# A minibinder for a probable pectate lyase

The target is probable pectate lyase F from Ditylenchus dipsaci.

Target sequence: MQHFYFCLPFCLLIATLNSASADFPAATDCTPVTKTIPVGKGETYDGQNKCLTADPSLGSGNQDEDQKAIILVQDGGKVINVIFGDDGADGIHCKGSCTILNCFWTNVGEDAATFRGGAGSNSVVDGGGAKGADDKCFQMDGGGTVTIKNFECDQCGKLIRSCGNCETQVPRNIVVQDVVVRDLGKSPTLATLPRSLE

Starting binder sequence: MDEMEERVEELMEVLRELVEEYGLELVDIYYEPDMEDDDGEEQYDIFVEVANEKGRKRSLIIFFFTPETSFEAIIESFKNTLERLKNA

Predicted starting complex, target first:
Amino acid sequence: MQHFYFCLPFCLLIATLNSASADFPAATDCTPVTKTIPVGKGETYDGQNKCLTADPSLGSGNQDEDQKAIILVQDGGKVINVIFGDDGADGIHCKGSCTILNCFWTNVGEDAATFRGGAGSNSVVDGGGAKGADDKCFQMDGGGTVTIKNFECDQCGKLIRSCGNCETQVPRNIVVQDVVVRDLGKSPTLATLPRSLE
Amino acid sequence: MDEMEERVEELMEVLRELVEEYGLELVDIYYEPDMEDDDGEEQYDIFVEVANEKGRKRSLIIFFFTPETSFEAIIESFKNTLERLKNA
């Protein structure tokens, strides 16, 4: 009879460990997106934990820099509870401050999100995770502060990159809190997590 | 010593003092030159790791410092960030 007294506290720890590893939601029954979804100033897009994937026609129109985004967010907009499927395209583009809550990129395309707000912008990614960001998960082209917290990045080259060659350089900084990174980077990242998270 | 590195180190001393002033623990502070940009533009990445209340919550703050970077802008942003982390 094996060690049942140790099993009770250890089984609770195992159950906690199983729940502590954020299983990515299945990207099933995904809706193909043929045209970028707009989120207006201060408005919320609640994806209801449903899957969006890019249709091959996304971005085939005018040569707007935002055409390949699945979702385009204006200042103060929010995107919550979205699952991005097999074709992540250019993910979420934020034109100002934005809030991204509990979103999952099951196969990052170019970027999971790009932040292009002005110098006073404050953007937050809270909860969720991304897989397969071969180059980078998040891109910061704008100014202000981007906070990433309670997030898991798996098979990611870099968690976040700051634009080093943008035509206009504005003050920008990044805050990272409670982020798990697995299989990070074939190359050094500009936003390397603390040494203890390797 | 490079004039940019002197500016970075001067800024870092101010950031250290602010962490203590806000009652947070300074876990680590360092900088690295950033040469990924082939435009030849000078940039330094400044990393500040802090912890609150006996190290229960740890945060990494990253600043990108260039010749155009204002100390005052970084300091203002840092104070706002520390205030949020202090109350978290």

Every structure and binding outcome here is a computed prediction, not a measurement.

## The binder's third strand and nearby loops

Does predicted affinity rise or fall with the binder mutations Glu36 to Ser, Glu41 to Arg, Phe63 to Tyr and Phe64 to Asp? Glu36 forms a salt bridge with target Lys158, and Glu41 grazes target Gly164 and Gln169. Phe63 rests on target Asn173, and Phe64 on target Ser162, Arg172 and Ile174.

It falls sharply, so the starting binder remains the baseline. No reliable pose emerges. Placing a charge where Phe64 supplied nonpolar packing is a plausible cause, though it is not tested alone.

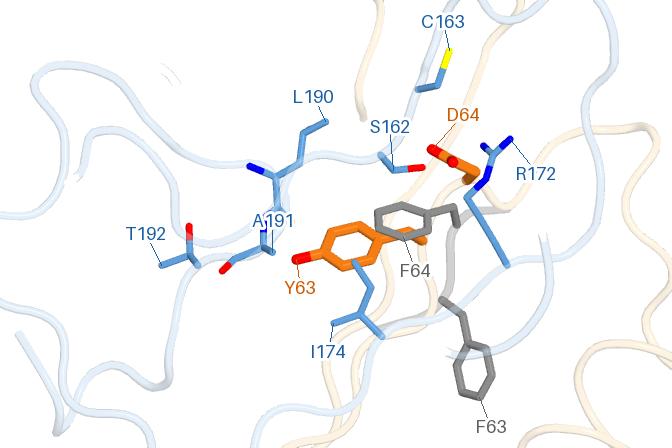
Phe64 to Asp and Phe63 to Tyr on the earlier pose, with old side chains gray, new ones orange and target residues, including Ser162, Arg172 and Ile174, blue. The close-ups each come from a single predicted structure, whose polar contacts are dashed; the text counts only contacts that most of the models share.

Would the binder bind better or worse after Met35 to Pro, Glu36 to Asp and Thr69 to Met? Of these loop residues, only Glu36 has a steady partner, target Lys158.

Better, by prediction, and this design becomes the baseline. Asp36 keeps the salt bridge, Pro35 has no lasting contact, and Met69 lies against target Gln169, Val170 and Pro171. That new packing probably helps, even as binder Ile61 loses its hold on target Val175.

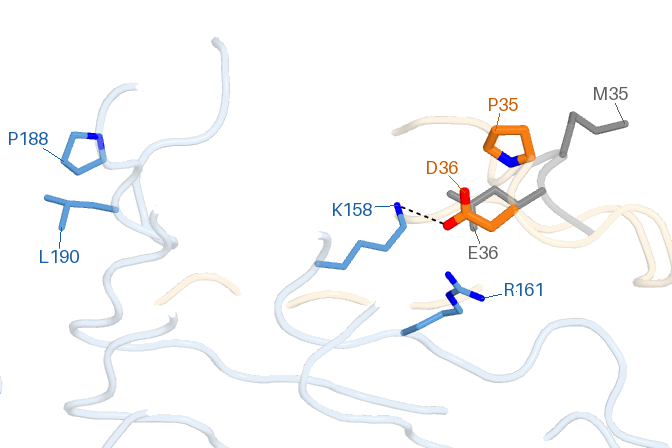
Glu36 to Asp and Met35 to Pro, with target Lys158 and Arg161.

What's the verdict on Ile29 to Arg, Arg58 to Gln, Ile62 to Pro and Ala73 to Gly? Ile29 and Arg58 make little or no contact. Ile62 meets target Ile174 through packing and a backbone hydrogen bond, while Ala73 sits on target Pro171.

Unfavorable: predicted binding is much weaker, with no dependable pose. Proline lacks an amide hydrogen and fits strands poorly, so it may break the pairing at position 62.

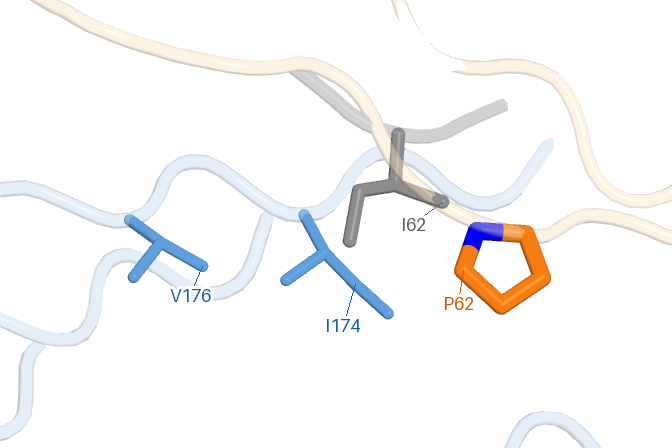
Ile62 to Pro on the earlier pose, with target Ile174 and Val176.

Is a design with Arg58 to Lys, Leu60 to Ile and Ile61 to Val a stronger binder than the baseline? Leu60 bonds backbone to backbone with target Val176. Arg58 skims target Val176, Gln177 and Leu193, and Ile61 skims target Ile174.

No, it is predicted to be about equivalent, and the baseline stays. The pose moves, but Ile60 keeps the bond and the other two still touch lightly, as might be expected from such similar side chains.

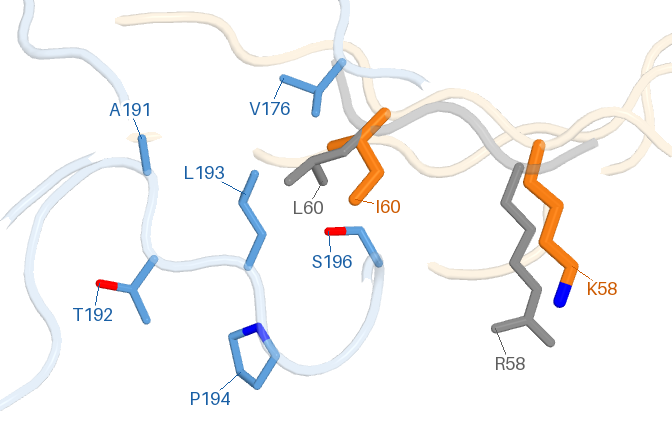
Leu60 to Ile and Arg58 to Lys, with target Val176 and Leu193.

## The binder's first strand and neighboring contacts

Does the binder hold on more tightly with Asp28 to Leu, Glu32 to Tyr, Leu60 to Met and Phe63 to Asn? Asp28 grazes target Arg195, Glu32 has no steady partner, Leu60 pairs with target Val176, and Phe63 leans on target Asn173.

Seemingly not; its modelled grip loosens greatly. No trustworthy pose is available to explain why, although losing the ring at position 63 could contribute.

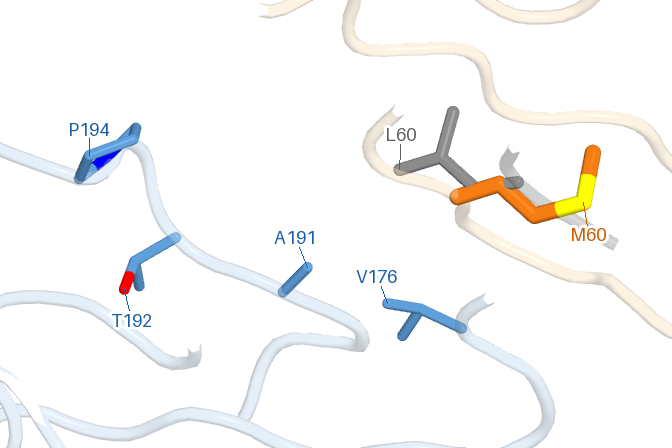
Leu60 to Met, with target Val176, Ala191 and Pro194.

Is affinity gained or lost with Asp28 to Gln, Tyr30 to Met, Glu32 to Gln and Asp37 to Tyr? Tyr30 lies against target Arg195, which Asp28 just reaches. Asp37 brushes target Gly164, and Glu32 holds nothing consistently.

Neither, in the prediction, so the baseline stands. The binder shifts, with Met30 resting on target Pro194 and Gln32 grazing it, while Gln28 and Tyr37 lack steady partners. One packing contact may simply replace another.

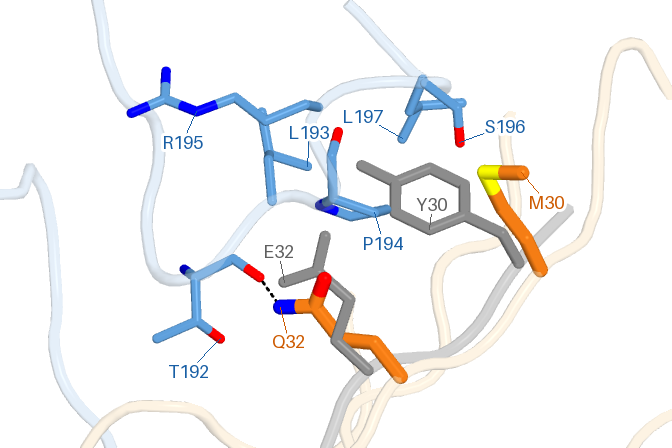
Tyr30 to Met and Glu32 to Gln, with target Pro194 and Arg195.

Would binding be better or worse after Asp28 to Ala, Asp39 to Glu and Leu60 to Ile? Asp28 lightly touches target Arg195, Asp39 has no regular contact, and Leu60 pairs with target Val176.

Worse, according to the model. Ile60 keeps the pairing and meets target Leu190, while Ala28 and Glu39 have no stable contacts. In the altered pose, binder Tyr30 loses its packing against target Arg195, and binder Met69 against target Gln169, which may explain the decline.

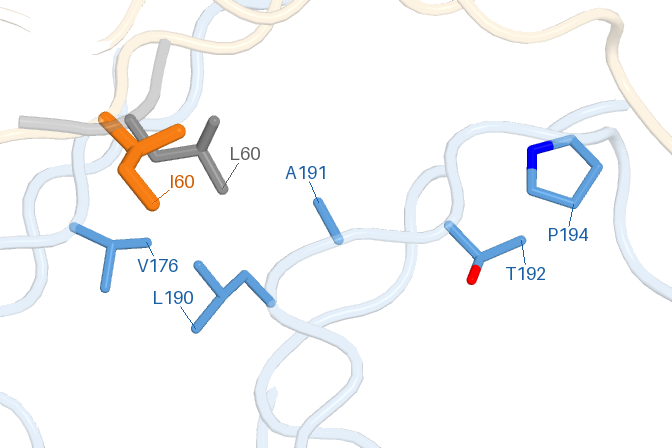
Leu60 to Ile, with target Val176 and Leu190.

## Around target Val176 and Pro171

What's the binding verdict on Ile29 to Met, Leu60 to Pro and Met69 to Tyr? Ile29 has no steady partner, Leu60 bonds to the backbone of target Val176, and Met69 covers target Gln169, Val170 and Pro171.

Unfavorable: computed binding is far weaker, and no convincing pose appears. Proline probably disrupts the strand pairing, though the bulkier Tyr69 may also fit badly.

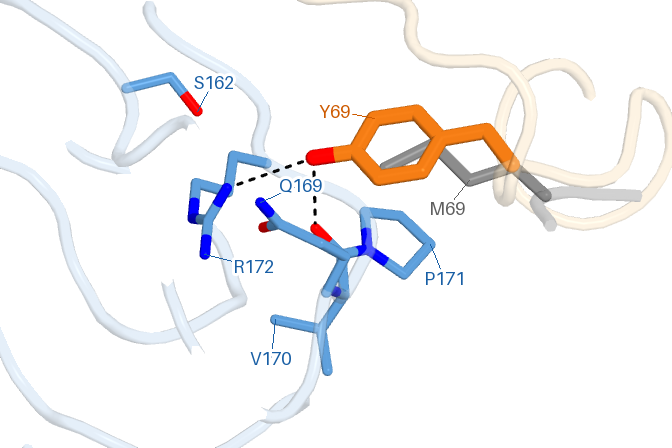
Met69 to Tyr, with target Gln169, Val170 and Pro171.

Does Leu60 to Arg alone, at the position paired with target Val176, make a stronger binder than the baseline?

No, a weaker one is predicted. The backbone bond survives, but binder Ala73 loses its packing against target Pro171. The likely difficulty is a long, charged side chain in largely nonpolar surroundings.

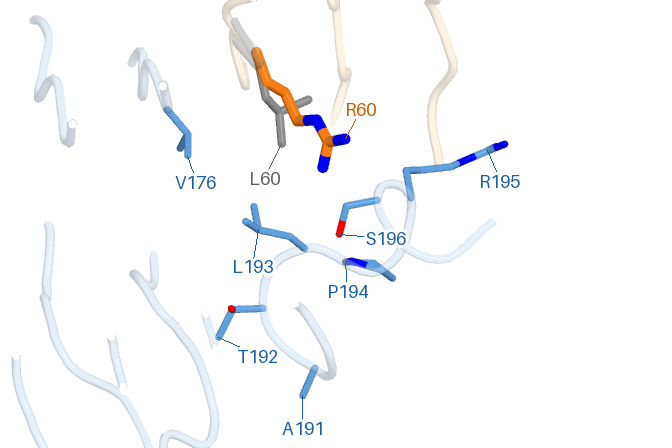
Leu60 to Arg, with target Val176, Ala191, Leu193 and Pro194.

Does Arg58 to Ser tighten the binder's hold? The arginine only skims target Val176, Gln177 and Leu193.

Seemingly yes: predicted binding improves, and Ser58 joins the baseline. It still only grazes target Val176 and Gln177. Elsewhere, binder Gln43 gains a hydrogen bond to the backbone of target Gly164, and binder Ala73 stops packing against target Pro171. The local contacts do not explain the gain; perhaps a smaller residue lets the binder settle better.

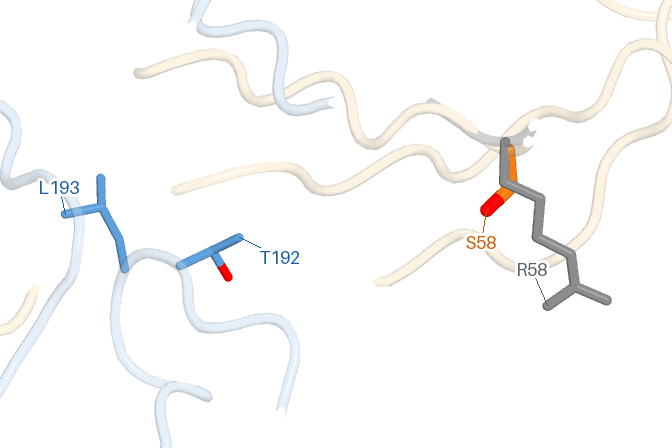
Arg58 to Ser, with target Thr192 and Leu193.

## The binder's loop and helix beside the paired strands

Could you tell me whether affinity rises or falls with Asp37 to Tyr, Asp38 to Lys, Gln43 to Arg and Thr81 to Ile? Neither aspartate has a steady contact. Gln43 hydrogen-bonds to target Gly164 and Gln169, and Thr81 to target Asn173.

It is predicted to rise, and all four mutations enter the baseline. In a shifted pose, Tyr37 lies on target Gly164 and Gln169, Lys38 brushes that glycine, and Ile81 packs against target Asn173 and Val175. Arg43 bonds to the backbone of target Ser162 and Cys163, despite the like charges of target Arg161 and Arg172 nearby. Binder Asp34 gains a salt bridge to target Arg161. Together these seem to outweigh packing lost at binder Glu32, Phe63 and Met69.

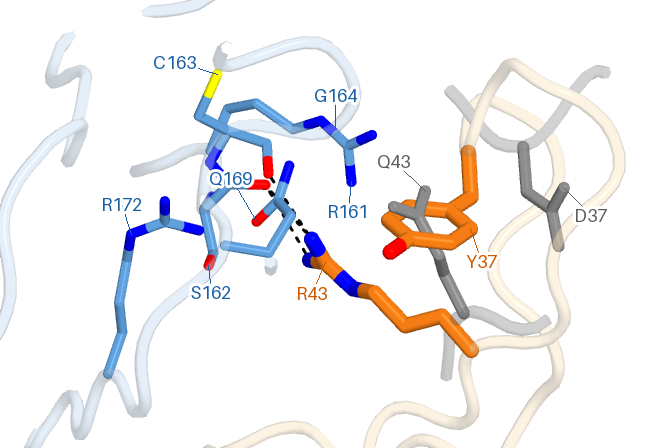
Gln43 to Arg and Asp37 to Tyr, with target Ser162, Cys163, Gly164 and Gln169.

Would the binder do better or worse with Tyr30 to Ile, Leu60 to Arg and Ser77 to Ala? Tyr30 rests on target Arg195 and bonds to its backbone, Leu60 pairs with target Val176, and Ser77 grazes target Asn173.

Much worse, the prediction says. Arg60 and Ala77 keep the old contacts, but Ile30 has no steady one, and packing rearranges at binder Phe63, Phe64 and Ile81. Both the missing tyrosine and the charge at position 60 are plausible causes.

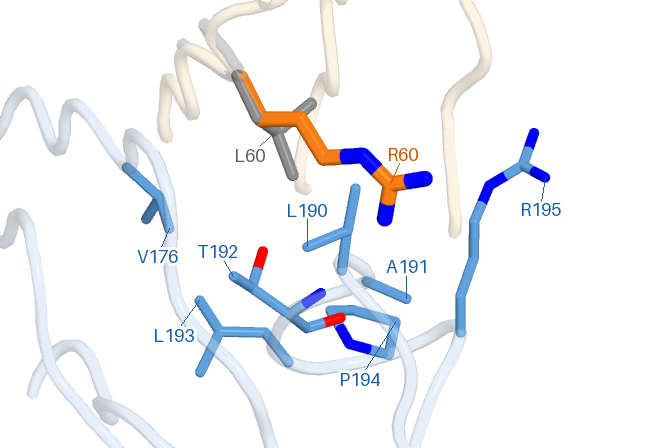
Leu60 to Arg, with target Val176, Leu190 and Leu193.

What's the verdict on Ser59 to Ile, Leu60 to Arg and Phe63 to His? Ser59 hydrogen-bonds to target Gln177, Leu60 pairs with target Val176, and Phe63 now only brushes target Arg172 and Asn173.

Unfavorable: much weaker binding is expected. Ile59 touches target Gln177 without the hydrogen bond, Arg60 stays paired, and His63 bonds to target Asn173. As the pose moves, binder Asp36 takes over the salt bridge to target Arg161 from Asp34. Arg60 is again a suspect, along with the lost serine hydroxyl.

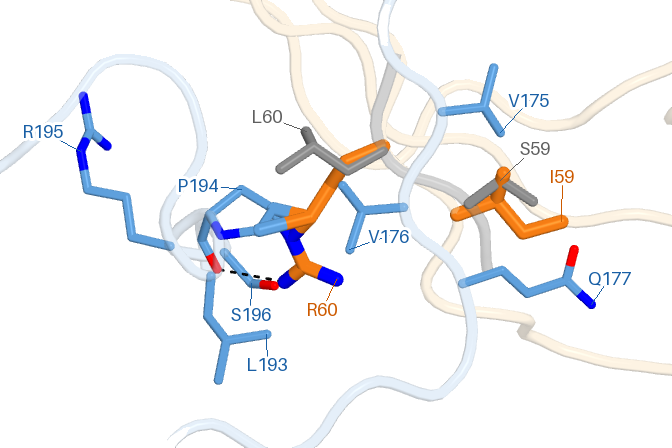
Leu60 to Arg and Ser59 to Ile, with target Val175, Val176 and Gln177.

Is Leu60 to Arg by itself stronger than this baseline, where the leucine still pairs with target Val176?

No, it is computed to be far weaker. The backbone bond persists, but the binder moves, losing the Asp34 salt bridge to target Arg161 and the packing of Arg43 against target Ser162. One ill-suited side chain apparently disturbs contacts well beyond its own.

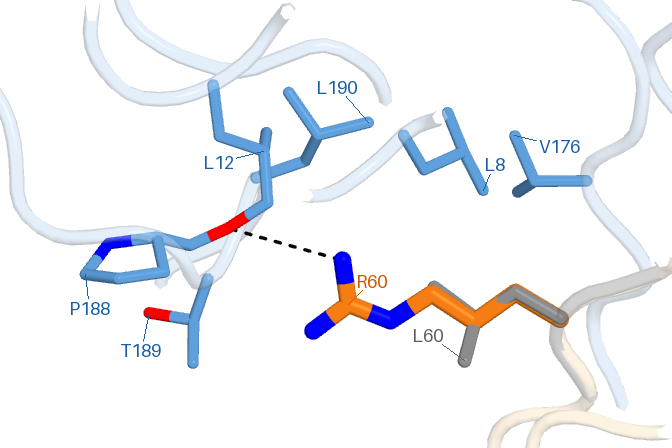
Leu60 to Arg, with the old binder laid onto the new pose beside target Val176, Pro188 and Leu190.

## The paired strands and their flanks

Does the binder grip more tightly with Asp45 to Glu, Ser59 to Tyr, Ile62 to Arg and Arg84 to Gln? Asp45 grazes target Arg161, and Ile62 pairs with and packs against target Ile174. Ser59 and Arg84 hydrogen-bond to target Gln177 and Asn122, respectively.

Seemingly not; its predicted grip is far looser. Arg62 keeps the isoleucine's contacts and adds a bond to the backbone of target Ile160. Tyr59 rests on target Val175 and Gln177, Gln84 just reaches target Asn122, and Glu45 has no firm contact. The hydrogen bonds lost at 59 and 84, or the cost of burying a charge at 62, could be responsible.

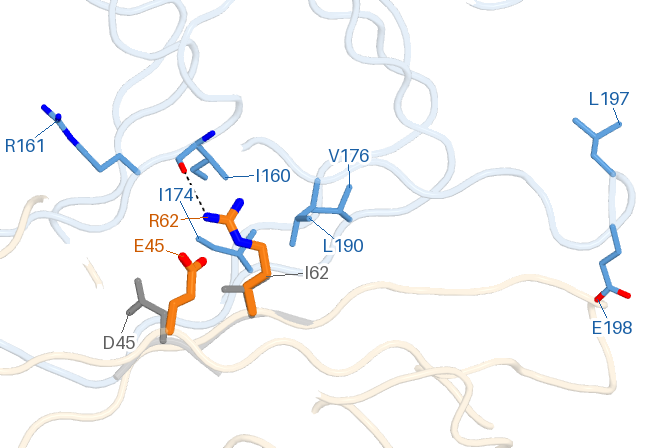
Ile62 to Arg and Asp45 to Glu, with target Ile160, Arg161 and Ile174.

Does the binder gain or lose affinity with Tyr30 to Gln, Asp36 to Glu, Lys38 to Asp and Ser77 to Gly? Tyr30 holds target Arg195. The others touch lightly: Asp36 at target Arg161 and Gly164, Lys38 at that glycine, and Ser77 at target Asn173.

It loses a great deal of predicted affinity. Gln30 and Gly77 lack steady partners, Asp38 skims target Gly164 and Asn165, and Glu36 replaces binder Asp34 in the bridge to target Arg161. The shifted pose adds polar contacts at binder Arg56, Ser58 and Ser59, but costs Arg43 its bond to target Ser162. Losing the tyrosine's contacts and putting glycine in a helix may both hurt.

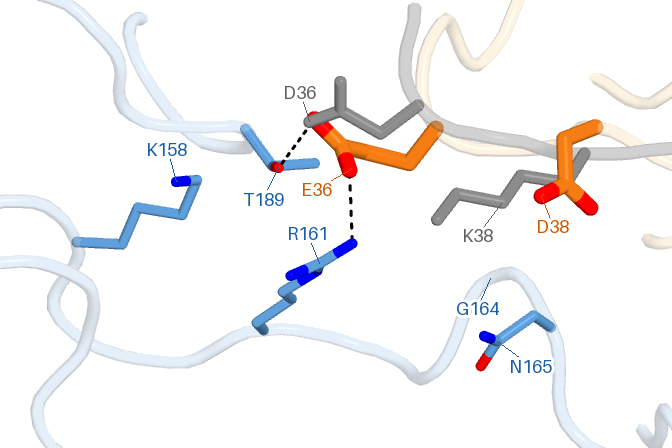
Asp36 to Glu and Lys38 to Asp, with target Arg161, Gly164 and Asn165.

Would binding be better or worse after Asp36 to Asn, Lys57 to Ala, Phe64 to Val and Leu85 to Phe? Lys57 forms a salt bridge with target Asp178, and Phe64 lies against target Val170 and Arg172. Asp36 brushes target Arg161 and Gly164, and Leu85 brushes target Val175 and Gln177.

Far worse, as modelled, and the binder cannot be placed reliably. Removing both a salt bridge and a large aromatic contact is a reasonable explanation, but their effects cannot be separated.

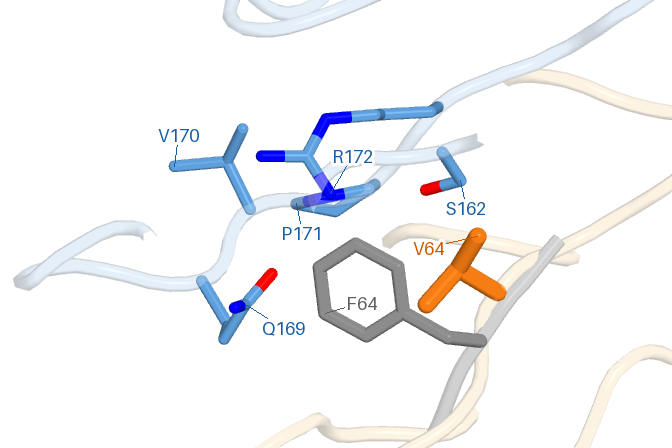
Phe64 to Val, with target Val170, Pro171 and Arg172.

## The whole interface

The best design carries Met35 to Pro, Glu36 to Asp, Asp37 to Tyr, Asp38 to Lys, Gln43 to Arg, Arg58 to Ser, Thr69 to Met and Thr81 to Ile. It is predicted to bind far better than the starting binder, with a confidently modelled interface.

Its sequence: MDEMEERVEELMEVLRELVEEYGLELVDIYYEPDPDYKDGEERYDIFVEVANEKGRKSSLIIFFFTPEMSFEAIIESFKNILERLKNA

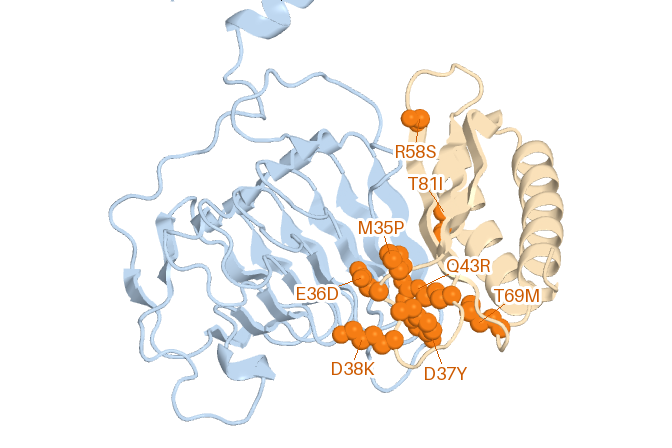
The final complex, with the target pale blue, the binder pale orange and side chains that differ from the start as orange spheres.

The predictions favor a binder strand that pairs with target Val176 and Ile174 through nonpolar Leu60 and Ile62, flanked by small, polar Ser59 and aromatic Phe64. Serine is preferred to arginine at binder position 58, the only gain traced to a single mutation.

Around that strand, the favored design packs with Tyr37, Met69 and Ile81, and hydrogen-bonds through Tyr30, Arg43 and Arg84. Its Asp28, Asp34 and Lys57 complement the charges of target Arg195, Arg161 and Asp178. None of these contributions is tested alone.

The predictions argue most clearly against arginine at binder position 60. Designs with several mutations also suggest avoiding proline in the pairing strand, a charge at 62, bulky residues at 59, a small or acidic residue at 64, and replacements for Tyr30 that lose touch with the target.